Scientist: The target is a YrhB domain-containing protein from Actinomycetes, possibly just one domain of it: MILRDAWHRAQEMLDSTIRVRHPVEIVICAVVEHETAWAFAYNTRPFLENADFLAGLVGNGPVVVPKNGDSPFLASSARPILEQLDQLDQLASEA

The starting minibinder is: GRDESDVELSLDAADRLLERVRRNGIPSSDVVLRFPDDEARVRVRVPGSGVSPADFANEDATLDAVVAALRA

Modelled complex:
């Protein structure tokens, strides 16, 4: 799965979840590539551009797009995303 | 210049950058690509000021320069 495909899947996931009836524009702001998945950070445009904390999302973990074609999911915000992805890879190799 | 610079890439060029990053033994997870707008275009931050903005006519040289900066 190339970056362009992963980006589109992340946008579709946001459109069907976070963006539904959300009054403020939500934008993808960053991506990192892990060995088995892509991770996309997002928040509201006023938060990202103007530091408007009242408009910002709180506790939103990144969108994870697995390279194997599994459905995208929201990761926890409680731990660094790369640690979460490393743990998921470890669990999969043990199964 | 500054200690860092931003190199602007299309999504396709950024994907090719990540492939070169992996081939050069750099963990691709060390490279954070930023979206300046919610568009199919990204910026990569590189150390140093020795990398010019992307040259449309010479993508391969630009990507090699970015990899070299990331290795430094």
């Amino acid at each position: 799965m190339i970056l362009r495909d992963a980006w589109h899947r992340a946008q579709e996931m946001l459109d069907s979840t976070i963006r539904v009836r959300h009054p403020v524009e939500i934008v993808i702001c960053a991506v990192v590539e892990h060995e088995t998945a892509w991770a996309f950070a997002y928040n509201t445009r006023p938060f990202l551009e103007n530091a408007d904390f009242l408009a910002g999302l709180v506790g939103n973990g990144p969108v994870v797009v697995p390279k194997n074609g599994d459905s995208p999911f929201l990761a926890s915000s409680a731990r660094p995303i790369l640690e979460q992805l490393d743990q998921l890879d470890q669990l999969a190799s043990e199964a | 210049g500054r200690d860092e610079s931003d190199v602007e890439l299309s999504l396709d060029a950024a994907d090719r950058l990540l492939e070169r990053v992996r081939r050069n033994g750099i963990p691709s997870s060390d490279v954070v690509l930023r979206f300046p707008d919610d568009e199919a275009r990204v910026r990569v931050r590189v150390p140093g000021s020795g990398v010019s903005p992307a040259d449309f006519a010479n993508e391969d040289a630009t990507l090699d320069a970015v990899v070299a900066a990331l290795r430094a």

All structures and binding effects here are computed, not measured.

In the first trial, do G1S and V31I reduce the binder's predicted affinity? Its Gly1 has no steady contact, and its loop residue Val31 only grazes target Val31 and Val32.

Colleague: No, they raise it, and this variant becomes the parent. Ser1 and Ile31 add no contacts. Binder Ser28 shifts its hydrogen bond from the backbone of target Glu33 to the side chain, but the gain has no clear explanation.

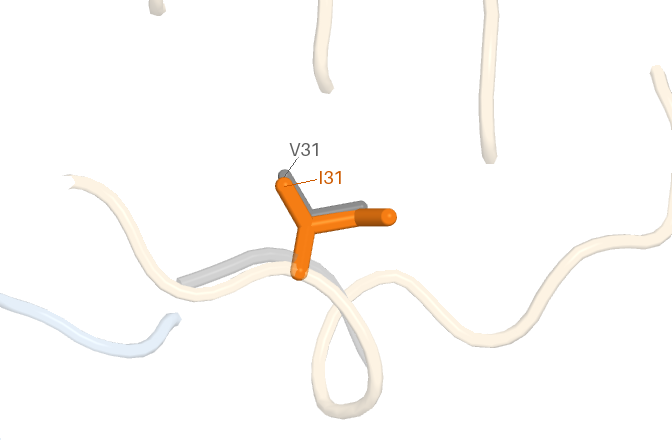
V31I, with no target residue near enough to draw; close-ups show old side chains gray, new ones orange and target residues blue. Throughout, dashed lines are the polar contacts of just the one model drawn; only those that persist from model to model count as bonds in the text.

Scientist: Assess whether D12A with D15E damages modelled binding. In the binder's first helix, Asp12 forms a salt bridge with target Arg4, while Asp15 rests against target Ile2 and Leu3 and hydrogen-bonds to Leu3's backbone.

Colleague: It does; predicted binding suffers badly, and no reliable pose emerges. Alanine cannot form the salt bridge, and the longer glutamate may misplace the hydrogen bond. Either could be responsible.

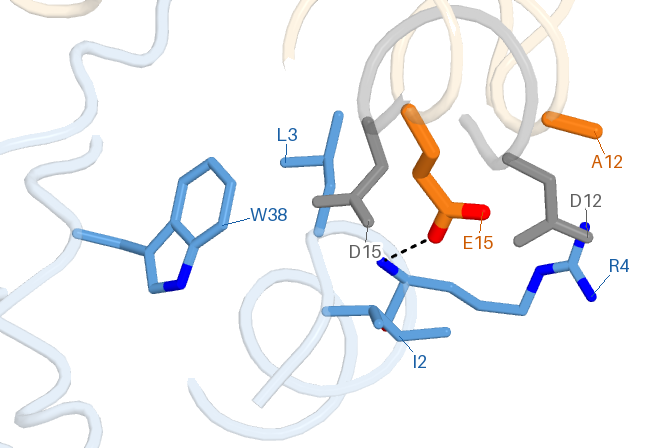
D12A and D15E beside target Ile2, Leu3, Arg4 and Trp38.

Scientist: Is the D38R variant predicted to bind worse? Binder loop residue Asp38 hydrogen-bonds to target Gln11, pairs with Arg19, lies against Val27 and sits near the like-charged Glu25.

Colleague: Yes, the prediction is worse. Arg38 pairs with target Glu25 and touches Val27 and Arg45, but loses the Gln11 bond and faces Arg19's positive charge. Binder Phe35 also loses target Phe40. The new salt bridge apparently cannot repay those losses.

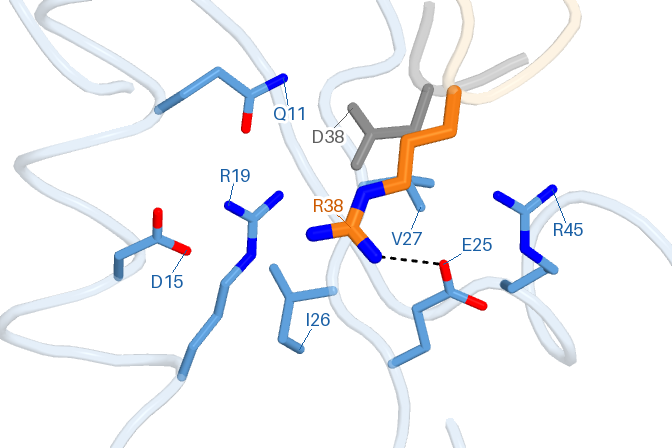
D38R among target Gln11, Arg19, Glu25, Val27 and Arg45.

Scientist: Is a variant with R22E, I31L and F35L expected to bind worse than the parent? Binder Arg22 pairs with target Glu33, near Lys67, and binder Ile31 makes only glancing contact. The binder's strand residue Phe35 nestles among target Trp7, Ile28, Cys29, Ala30, Val31 and Phe40, with a backbone hydrogen bond to Cys29.

Colleague: Yes, it is predicted to bind far worse, with no dependable pose. Glu22 would repel target Glu33, and leucine would fill less of Phe35's hydrophobic site, though the trial cannot separate these effects.

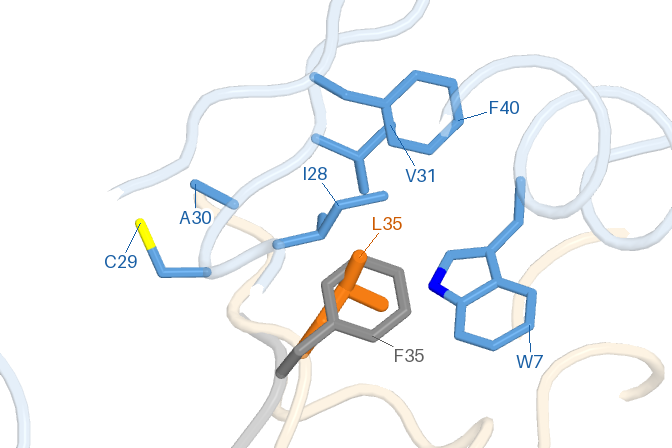
F35L by target Trp7, Ile28 to Val31, and Phe40.

Scientist: Do S10T, D37N and F56P reduce computed affinity? Binder Ser10 and Phe56 have no steady target contact. Its loop residue Asp37 forms a salt bridge with target Arg45 but lies near Glu49.

Colleague: No, predicted affinity rises, and all three carry forward. Asn37 hydrogen-bonds to target Arg45, while Thr10 and Pro56 make no steady contact. A neutral amide may keep the polar link while avoiding repulsion from Glu49, but the credit belongs to the set.

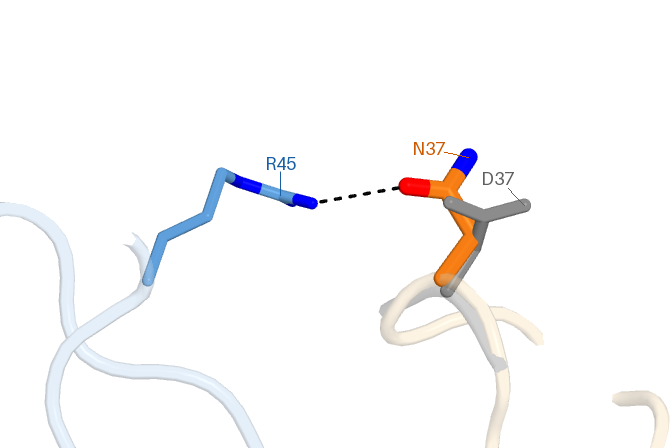
D37N beside target Arg45.

Scientist: Assess whether D3L, D15E and L33V damage predicted binding. Binder Asp3 has no steady contact, and Asp15 touches target Ile2 and Leu3. The binder's strand residue Leu33 lies against target Val31, and their backbones hydrogen-bond.

Colleague: They do; computed binding falls sharply, leaving no trustworthy pose. Valine may be too short to cover target Val31. D15E also appeared in an earlier large loss, but again it has company.

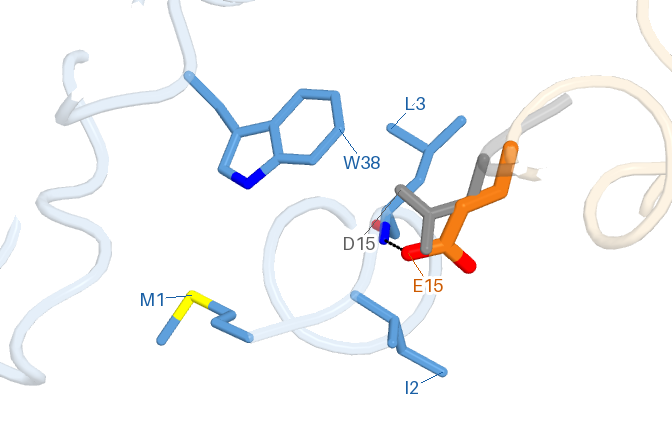
D15E near target Met1, Ile2, Leu3 and Trp38.

Scientist: Is the L18F variant predicted to bind worse? Leu18, in the binder's first helix, packs against target Glu33 and Trp38.

Colleague: Yes, far worse in the prediction. Phe18 touches the same residues, but binder Asn37 loses its bond to target Arg45. The larger, rigid ring may nudge the binder out of position.

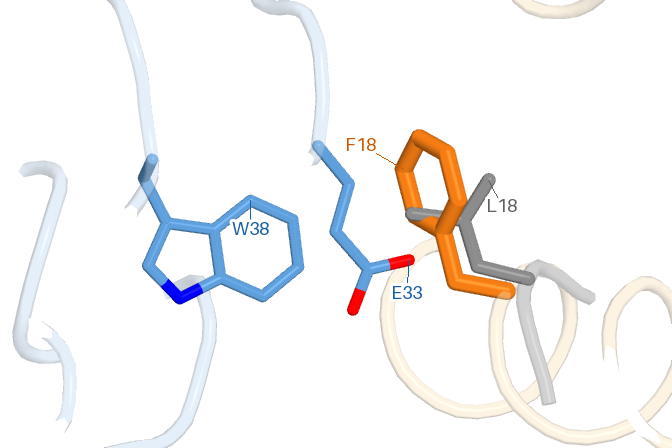
L18F against target Glu33 and Trp38.

Scientist: For deciding what to keep, is the T62V variant predicted to bind worse than the parent? Thr62, in the binder's second helix, has no steady target contact.

Colleague: No, it is expected to bind better, and becomes the parent. Val62 has no steady contact either, so the interface doesn't explain this. A nonpolar side chain might support the binder's own fold.

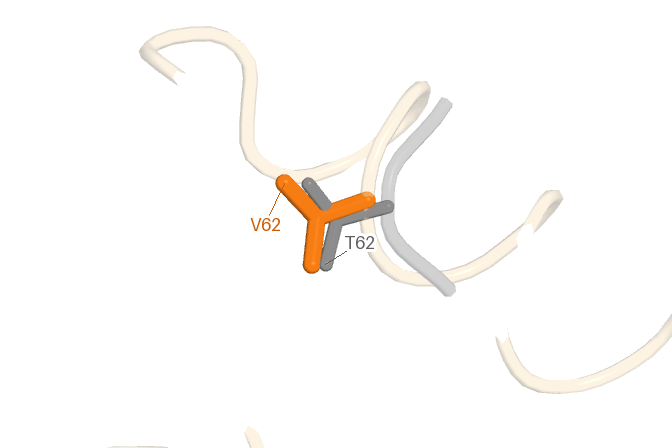
T62V, with no target residue close enough to draw.

Scientist: Do D15M, R22Y and F35M reduce modelled affinity? Binder Asp15 now touches target Leu3, Arg22 pairs with Glu33, and Phe35 fills the hydrophobic site by Trp7.

Colleague: Yes, predicted affinity drops steeply, and the pose is uncertain. Tyrosine cannot keep the salt bridge, and flexible methionine lacks phenylalanine's broad face. Losing Asp15 may contribute too.

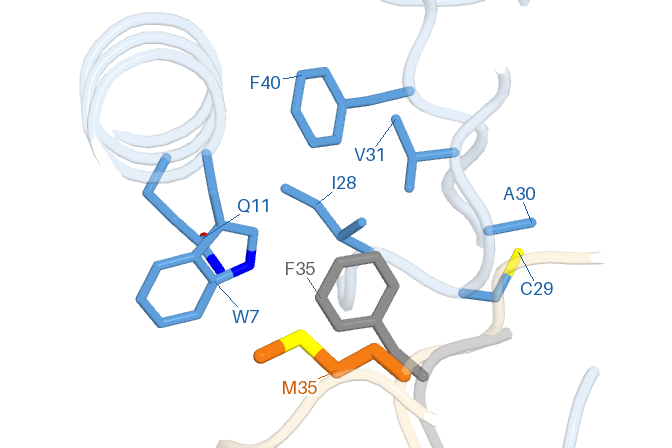
F35M laid onto the parent's pose, near target Trp7, Cys29, Val31 and Phe40.

Scientist: Assess whether V32P, F35I and A40I damage predicted binding. Binder Val32 meets target Val32, Phe35 occupies its hydrophobic site, and the binder's loop residue Ala40 touches target Trp7.

Colleague: They do; modelled binding suffers greatly. Pro32 only brushes target Val31, and Ile40 still touches Trp7. Ile35 keeps the backbone bond and contacts with target Cys29 and Val31, but loses Trp7, Ile28, Ala30 and Phe40. That poorer filling is a plausible cause, though not isolated.

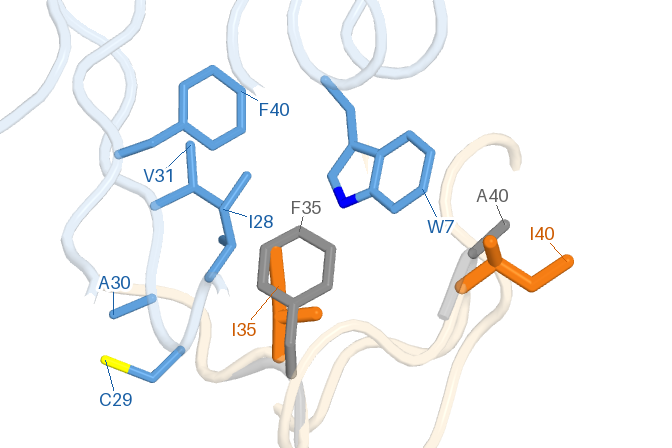
F35I and A40I near target Trp7, Ile28 to Val31, and Phe40.

Scientist: Is a variant with A14S, L33A and E39H expected to bind worse? Binder Ala14 grazes target Leu3, Glu39 grazes Trp7, and Leu33 covers Val31.

Colleague: Yes, much worse by prediction, without a reliable pose. L33A is my main suspect, since it removes most of a packing side chain, while the other substitutions alter marginal contacts.

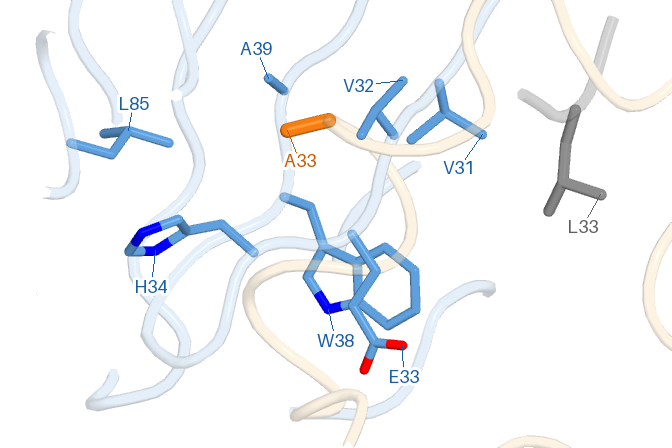
L33A laid onto the parent's pose, near target Val31, Val32, Glu33 and Trp38.

Scientist: Is a design carrying D12A, S29V and D38G predicted to bind worse than the parent? Binder Asp12 pairs with target Arg4, Ser29 touches Leu82, and Asp38 engages Gln11, Arg19 and Val27.

Colleague: Yes, far worse is expected, and no convincing pose is found. The side chains behind two salt bridges disappear together, and glycine may loosen the loop. The effect of binder Val29 cannot be separated.

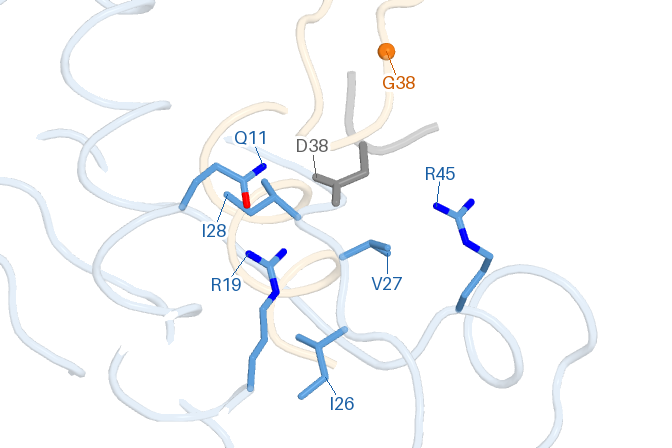
D38G laid onto the parent's pose, near target Gln11, Arg19 and Val27.

Scientist: Do L11M, V32A and N37S reduce computed affinity? The binder's helix residue Leu11 sits against target Leu3, Arg4 and Trp7, its Val32 meets target Val32, and Asn37 bonds to Arg45.

Colleague: Yes, they lower predicted affinity. Met11 keeps the same neighbours, but Ala32 and Ser37 hardly reach the target, and binder Asp38 loses its contacts. Binder Asp15 and Ser28 gain some, apparently too little to offset the weakened loops.

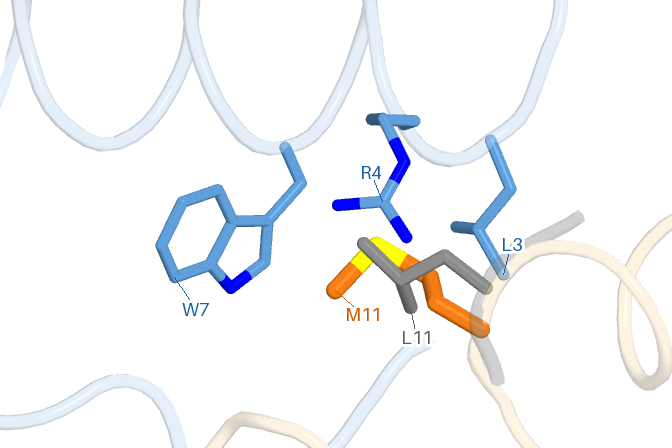
L11M against target Leu3, Arg4 and Trp7.

Scientist: Assess whether L33F with R34Q damages modelled binding. Binder Leu33 packs and backbone-bonds with target Val31, while Arg34 skims Cys29 and Ala30.

Colleague: It does; predicted binding suffers. Both new residues keep the old contacts, and binder Asp15 even regains target Ile2 and the Leu3 backbone bond. The contacts don't explain this loss.

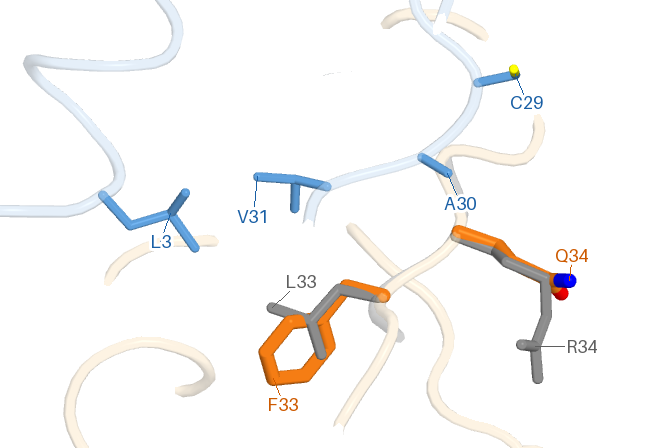
L33F and R34Q beside target Leu3, Cys29, Ala30 and Val31.

Scientist: Is the D38M variant predicted to bind worse? Binder Asp38 holds target Gln11 and Arg19 and rests on Val27.

Colleague: Yes, the computed result is far worse. Met38 loses all of these and only brushes target Trp7, and binder Val32 loses its packing too. Together with D38R, this suggests the site favors a short, negatively charged side chain.

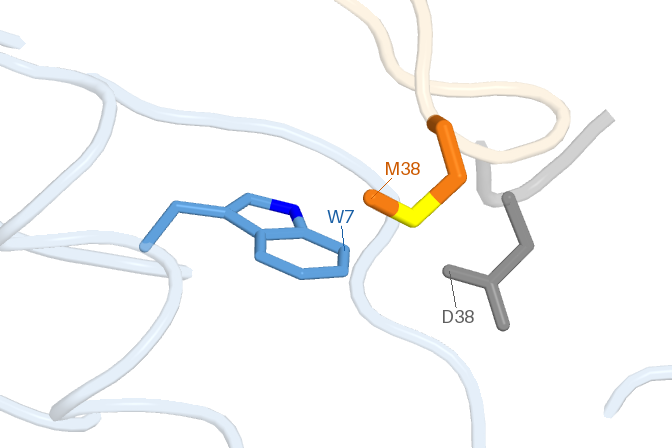
D38M near target Trp7, with the old binder laid onto the new pose.

Scientist: Is a variant with L33N, F35A and E39D expected to bind worse than the parent? Binder Leu33 and Phe35 pack along the target's strand, and Glu39 grazes target Trp7.

Colleague: Yes, it is predicted to be much worse, with no credible pose. Polar asparagine suits target Val31 poorly, and alanine would leave Phe35's site largely empty. The strand pairing probably needs this packing.

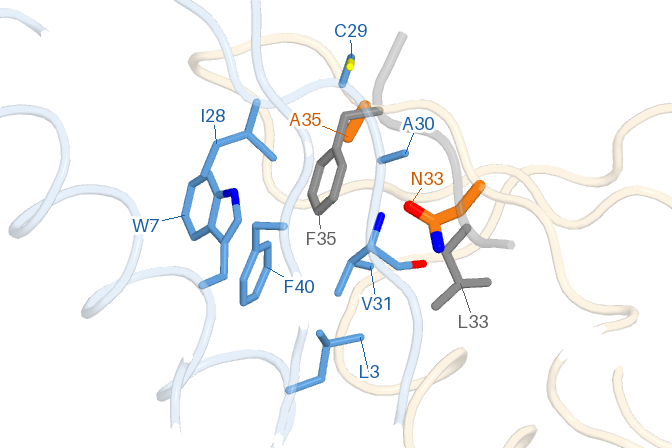
L33N and F35A laid onto the parent's pose, near target Trp7, Cys29, Val31 and Phe40.

Scientist: Do D15W and S29N reduce modelled affinity? Binder Asp15 touches target Leu3, and its loop residue Ser29 touches Leu82.

Colleague: Yes, predicted affinity falls greatly. Trp15 touches target Ile2 and Leu3, and Asn29 keeps Leu82, so lost contacts aren't the explanation. Tryptophan may be too bulky here, but neither substitution is tested alone.

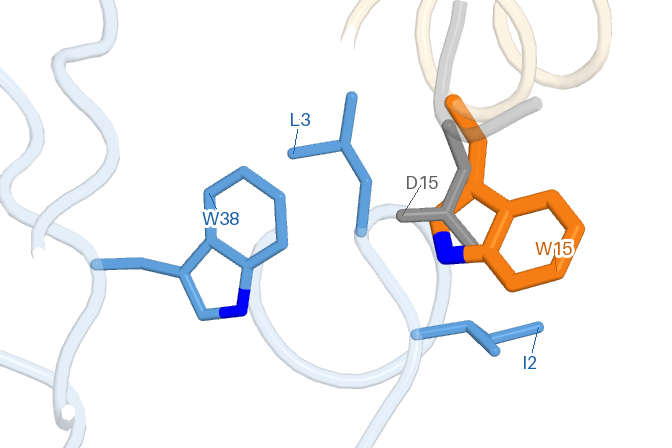
D15W beside target Ile2, Leu3 and Trp38.

Scientist: Which design is best overall, and what does this target want?

Colleague: The best carries G1S, S10T, V31I, D37N, F56P and T62V: SRDESDVELTLDAADRLLERVRRNGIPSSDIVLRFPNDEARVRVRVPGSGVSPADPANEDAVLDAVVAALRA

It is predicted to bind far better than the start, with a confidently modelled interface.

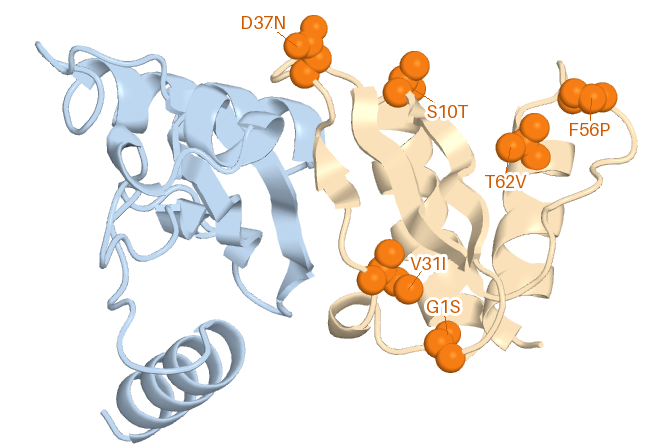
The final complex, with the target pale blue, the binder pale orange and changed side chains as orange spheres.

Colleague: The predictions favor a binder strand pairing with the target's backbone at Cys29 and Val31, supported by binder Leu33 and an aromatic Phe35 reaching target Trp7 and Phe40. Along the binder's helix, they favor keeping Leu11 against target Leu3 and Trp7, Leu18 against Trp38, and a small Asp15 by Leu3.

Around this core, they favor matched charges: binder Asp12 with target Arg4, Arg22 with Glu33, and Asp38 with Arg19 and Gln11. Neutral Asn37 appears to suit the spot near target Arg45 and Glu49.

Single substitutions argue most directly against phenylalanine at binder position 18, and arginine or methionine at 38. Shrinking Leu33 or Phe35 and replacing Asp12, Asp15 or Arg22 also look unfavorable, though that evidence comes from combinations. The predicted gains leave the hydrophobic core intact and mostly change positions with little or no target contact.